Engineer: An aspartate in a loop of the Citrobacter freundii Tir chaperone meets two of this nanobody's binding loops.

The target: MSSRSELLLERFAEKIGIGTISFNENRLCSFVIDEIYYISLSDTNDEYMMIYGVCGKFPTDNPNFALEILNANLWFRENGGPYLCYESGAQSLLLALRFPLDDVTPEKLENEIEVVVKSMENLYLVLHNQGITLENEHMKIEEISSNDNKHYYAGR

The starting nanobody: EVQLLESGGGEVQPGGSLRLSCAASGFGFKLRVVSWYRQAPGKQREWVSTISVFGYIDYAESVKGRFTISRDNAKNTLYLQMSSLRAEDTAVYYCAKKGATPANDPERTYSWGQGTLVTVKP

Analyst: That is target Asp34, contacted by CDR1 and CDR3. All structures and outcomes here are predictions and may not reflect real binding. Numbering is sequential along each chain. Changed residues are always the binder's, and their partners the target's.

Engineer: Does the mutant with glycine 28 to serine, tyrosine 56 to asparagine and tyrosine 110 to aspartate bind more tightly?

Analyst: No, predicted binding is weaker. Ser28 hydrogen-bonds to Glu110, but position 56 trades Glu121, Asn122, Leu125 and Tyr153 for Arg156, and Asp110 approaches the like-charged Glu35.

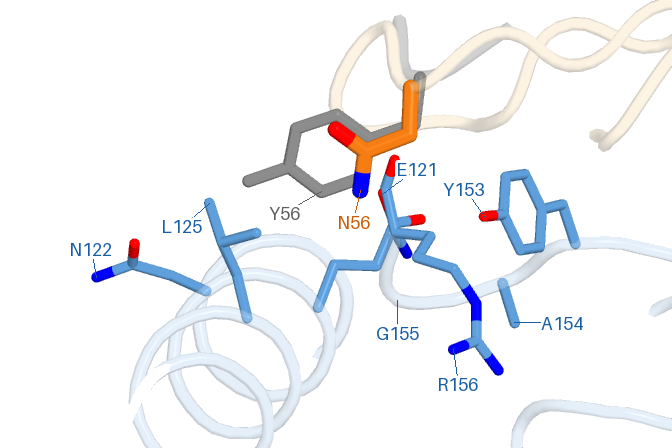
Tyrosine 56 (gray) to asparagine (orange), with target Glu121, Tyr153 and Arg156 (blue). Dashes in these pictures mark polar contacts in a single prediction; some don't hold up in repeat predictions, and the text doesn't count them.

Engineer: After lysine 30 to histidine and alanine 100 to tyrosine, is binding more or less avid?

Analyst: Far less, by prediction, with no reliable placement. Losing Lys30's salt bridge to Glu114 or crowding target Ile33 might be responsible.

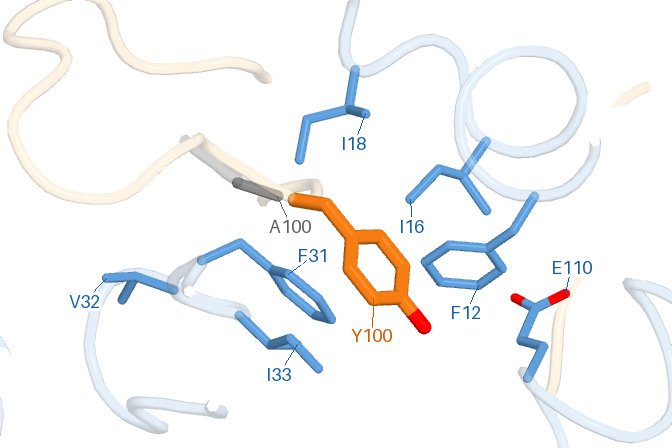
Alanine 100 to tyrosine, with target Ile18 and Ile33.

Engineer: Are glycine 28 to lysine, serine 52 to isoleucine and lysine 98 to histidine worth pursuing?

Analyst: No, modelled binding is far worse, and the pose uncertain. Isoleucine lacks Ser52's hydroxyl for bonding to Glu121, and histidine probably forfeits Lys98's salt bridge to Glu35.

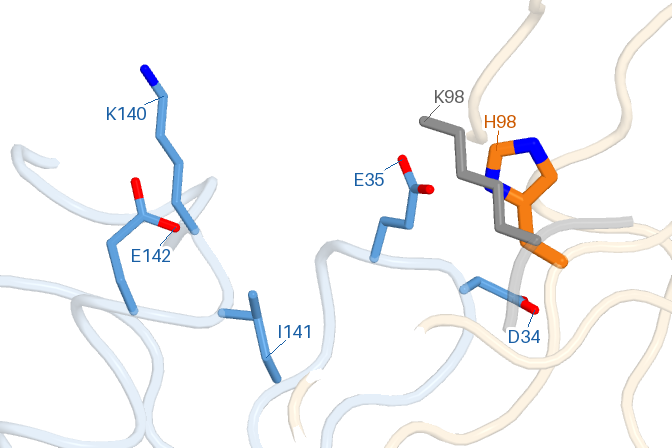
Lysine 98 to histidine, with target Asp34 and Glu35.

Engineer: Tell me what valine 53 to isoleucine, aspartate 58 to asparagine and arginine 108 to lysine do to affinity.

Analyst: They lower predicted affinity sharply, leaving no dependable complex. Val53 normally rests against Val117 and Lys118, and Arg108 against Glu35, but those contacts don't explain why such mild changes cost so much.

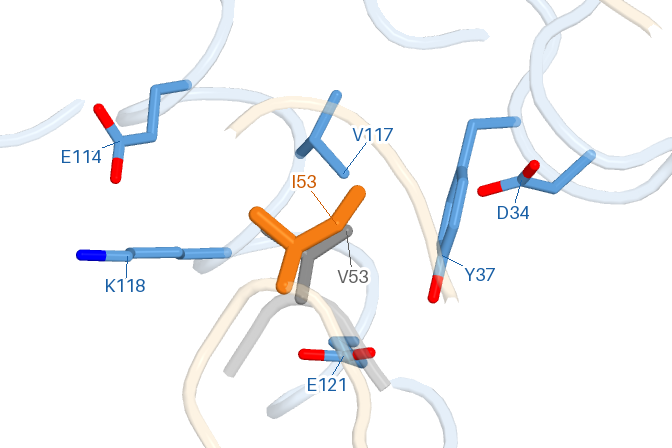
Valine 53 to isoleucine, with target Val117 and Lys118.

Engineer: Rate arginine 32 to asparagine, valine 53 to arginine and alanine 100 to valine: helps, hurts or neutral?

Analyst: Hurts badly in the prediction, with no settled pose. Asparagine cannot keep Arg32's salt bridge to Asp34, and Arg53 may be repelled by Lys118.

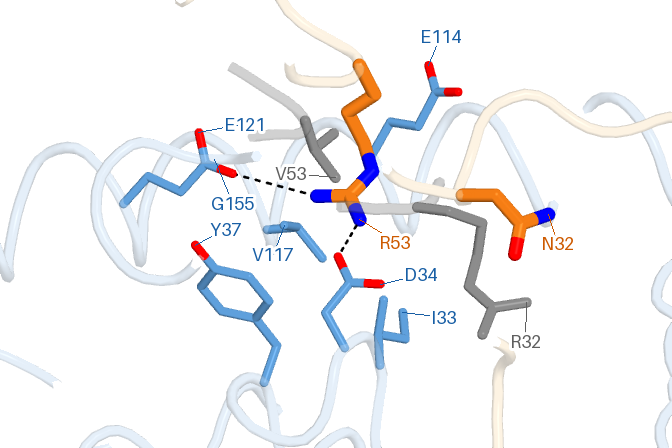
Valine 53 to arginine and arginine 32 to asparagine, with target Asp34 and Val117.

Engineer: Do serine 52 to isoleucine and threonine 101 to leucine tighten binding?

Analyst: No, expected binding is far weaker, and placement unclear. Thr101 bonds to Val32 through its backbone, which leucine could preserve, so suspicion falls on losing Ser52's bond to Glu121.

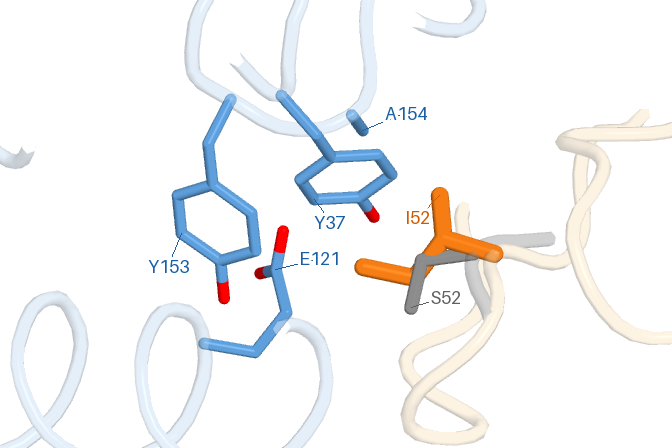
Serine 52 to isoleucine, with target Glu121 and Tyr153.

Engineer: With glycine 28 to serine, tyrosine 56 to asparagine and isoleucine 57 to threonine, is binding more or less avid?

Analyst: Less, the prediction suggests. Ser28 bonds to Glu110 and Thr57 grazes Tyr153. Asn56 holds Tyr153 but gives up Glu121, Asn122 and Leu125, while binder Leu31 leaves Ile16.

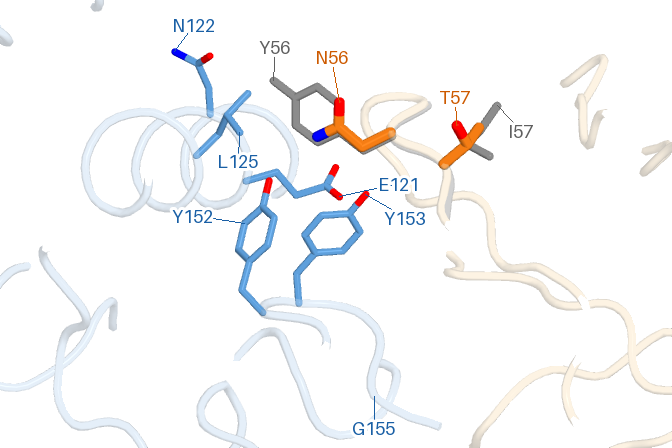
Tyrosine 56 to asparagine and isoleucine 57 to threonine, with target Glu121 and Tyr153.

Engineer: Is glycine 28 to serine with lysine 98 to glycine worth pursuing?

Analyst: No, computed binding is far worse, without a trustworthy pose. Glycine removes the positive side chain lying against Asp34 and Glu35, a plausible cause.

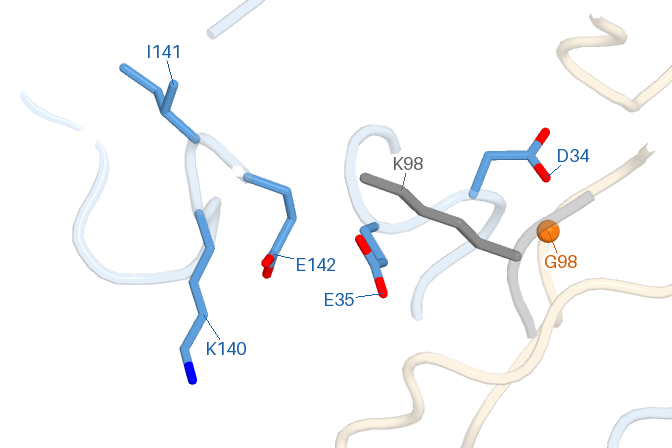
Lysine 98 to glycine, with target Asp34 and Glu35.

Engineer: What do arginine 32 to lysine, valine 53 to arginine and lysine 98 to arginine do to affinity?

Analyst: They greatly lower predicted affinity, and no clear complex emerges. Positions 32 and 98 stay positive, so the bulky Arg53 beside Val117 and Lys118 seems the likelier problem.

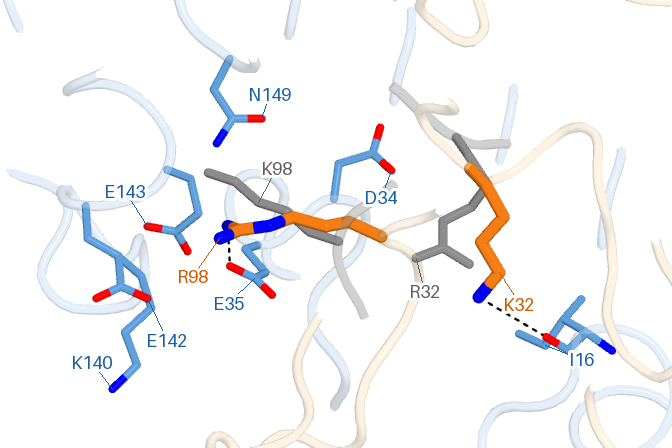
Lysine 98 to arginine and arginine 32 to lysine, with target Asp34 and Glu35.

Engineer: Rate lysine 98 to arginine with glycine 99 to proline.

Analyst: About neutral, as modelled. Position 98 swaps its salt bridge from Glu35 to Asp148, and Pro99 keeps the backbone bond to Asp34. The starting sequence remains the working design.

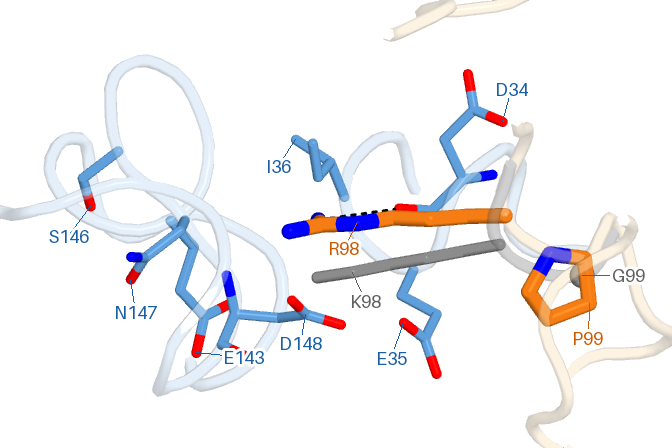
Lysine 98 to arginine and glycine 99 to proline, with target Asp34 and Asp148.

Engineer: Do arginine 32 to tyrosine, lysine 98 to arginine and threonine 101 to arginine tighten binding?

Analyst: Yes, predicted binding is tighter, and this becomes the working design. Tyr32 gives up the Asp34 salt bridge but bonds to Ile16's backbone. Arg98 loses Glu35, while Arg101 forms a salt bridge with it and keeps the Val32 backbone bond. Positive charge may be better placed this way.

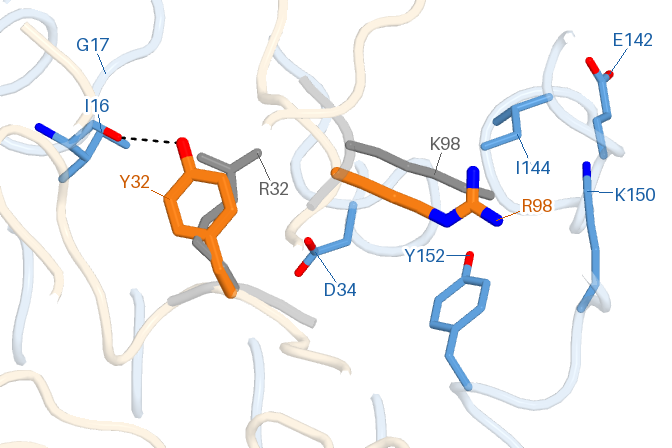
Lysine 98 to arginine and arginine 32 to tyrosine, with target Ile16 and Asp34.

Engineer: After glycine 28 to serine, phenylalanine 54 to glycine and alanine 100 to isoleucine, is binding more or less avid?

Analyst: More, by prediction, so all three carry forward. The pose shifts, Ser28 bonds to Glu110, and binder Arg98 pairs with Asp34. Gly54 sheds the ring's contacts but retains the backbone bond to Glu121. Ile100 may fill the hydrophobic patch at Ile18 and Ile33 better than alanine.

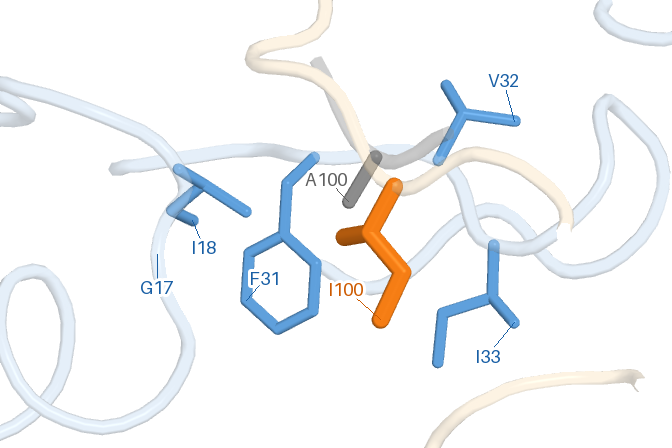
Alanine 100 to isoleucine, with target Ile18 and Ile33.

Engineer: Is tyrosine 56 to asparagine with aspartate 58 to asparagine worth pursuing?

Analyst: Yes, modelled binding is slightly better, and both join the working design. Asn56 hydrogen-bonds to Glu121, though both positions release Arg156, so the contacts don't clearly explain the gain.

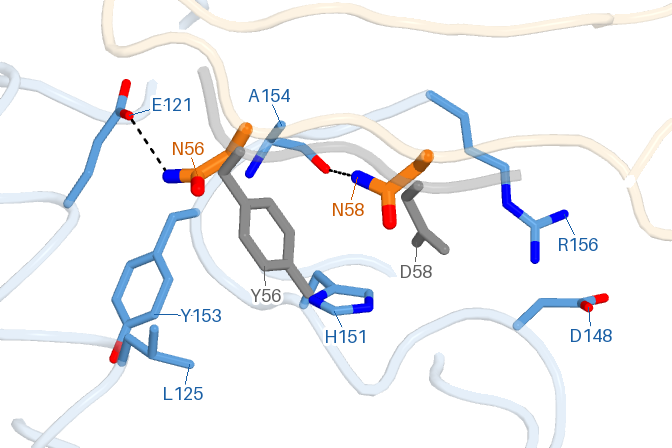
Tyrosine 56 and aspartate 58 each to asparagine, with target Glu121 and Arg156.

Engineer: What do tyrosine 32 to methionine, arginine 101 to phenylalanine and glutamate 107 to tyrosine do to affinity?

Analyst: They lower expected affinity steeply. The pose shifts, and Tyr32's bond to Ile16 disappears, along with the salt bridges from Arg101 to Glu35 and Glu107 to Lys140. The uncharged replacements apparently cannot compensate.

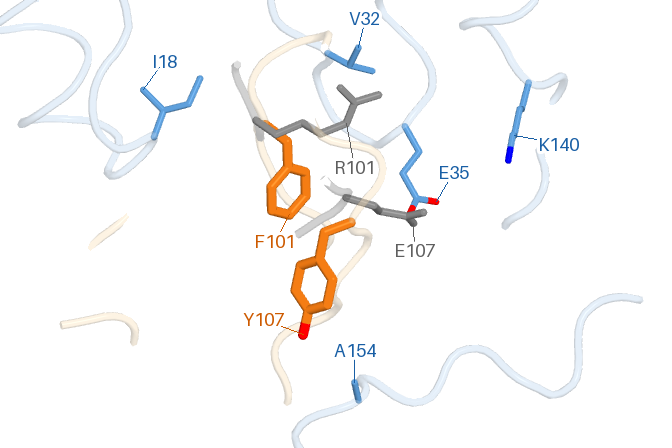
Arginine 101 to phenylalanine and glutamate 107 to tyrosine, with target Glu35 and Lys140.

Engineer: Rate asparagine 56 to tyrosine with proline 102 to phenylalanine.

Analyst: Hurts greatly, as predicted. Tyr56 reaches Leu125 and Tyr153, and Phe102 spreads beyond Ile21 to Ile18 and Phe31, yet CDR1 loses contacts with Lys15 and Ile16. Perhaps proline's rigidity matters more than extra contact.

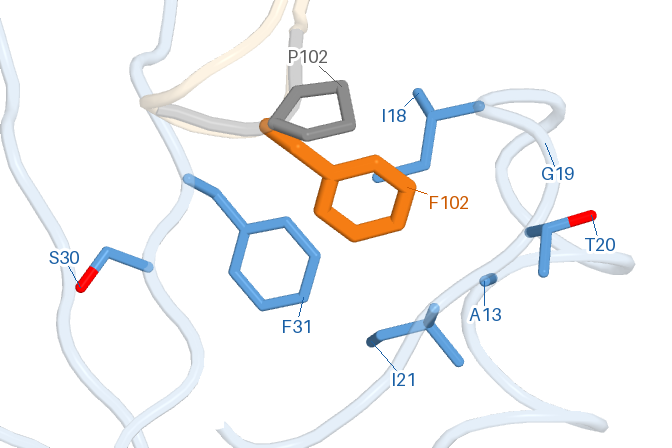
Proline 102 to phenylalanine, with target Ile18, Ile21 and Phe31.

Engineer: Do asparagine 58 to glutamine, arginine 98 to leucine and arginine 101 to tryptophan tighten binding?

Analyst: No, computed binding is far weaker, with no convincing placement. Asn58 hardly reaches the target, so losing the arginines' salt bridges to Asp34 and Glu35 probably matters more.

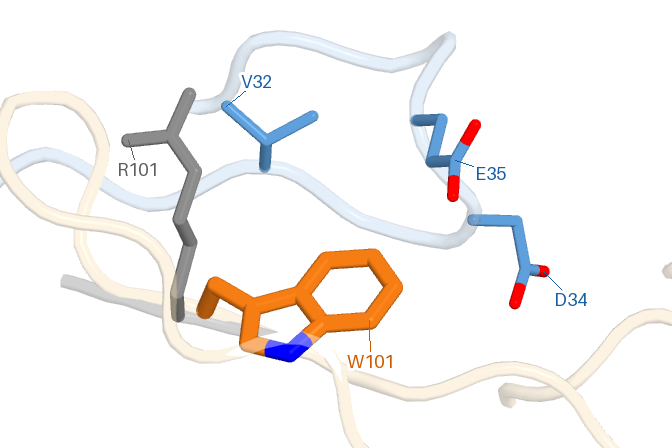
Arginine 101 to tryptophan, with target Val32, Asp34 and Glu35.

Engineer: After tyrosine 32 to arginine and glycine 99 to proline, is binding more or less avid?

Analyst: Less, in the prediction. Arg32 regains the Asp34 salt bridge and Pro99 keeps its backbone bond, but the pose shifts, and CDR1 loses hydrogen bonds to the backbone of Lys15 and Ile16.

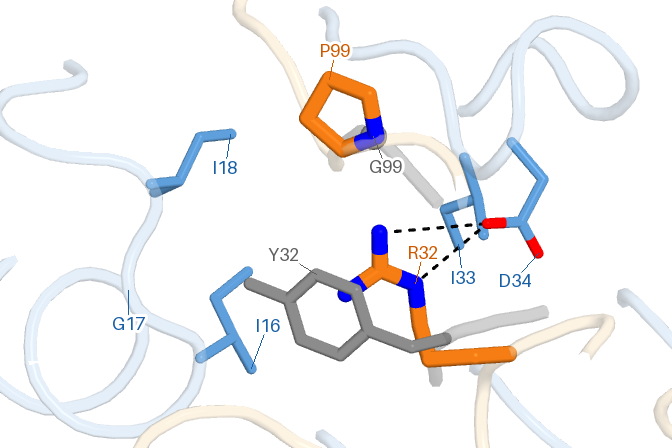
Glycine 99 to proline and tyrosine 32 to arginine, with target Ile16 and Asp34.

Engineer: Which design is best overall?

Analyst: The working design, predicted to bind far better than the start, carries Ser28, Tyr32, Gly54, Asn56, Asn58, Arg98, Ile100 and Arg101: EVQLLESGGGEVQPGGSLRLSCAASGFSFKLYVVSWYRQAPGKQREWVSTISVGGNINYAESVKGRFTISRDNAKNTLYLQMSSLRAEDTAVYYCAKRGIRPANDPERTYSWGQGTLVTVKP

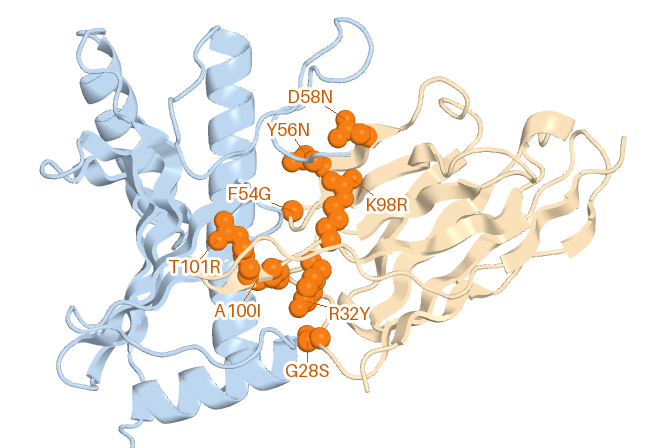
The final complex, target pale blue and binder pale orange, with changed side chains as orange spheres.

Engineer: What does this target want from a binder?

Analyst: The predictions favor a CDR3 whose backbone pairs with target Ser30, Val32 and Asp34, with arginines at 98 and 101 facing the acidic Asp34 and Glu35, an aliphatic residue at 100 and proline at 102. In CDR1 they favor Ser28 and Tyr32 as hydrogen bonders, with Lys30 and hydrophobic Leu31 against the target's helices. In CDR2, small polar Ser52 and Asn56 meet Glu121, and compact Val53 meets Val117.

They disfavor removing positive charge from binder positions 98 and 101, enlarging 52 or 53, and placing aromatic rings at 100 through 102. Every mutant combines changes, so each single-position preference remains an inference.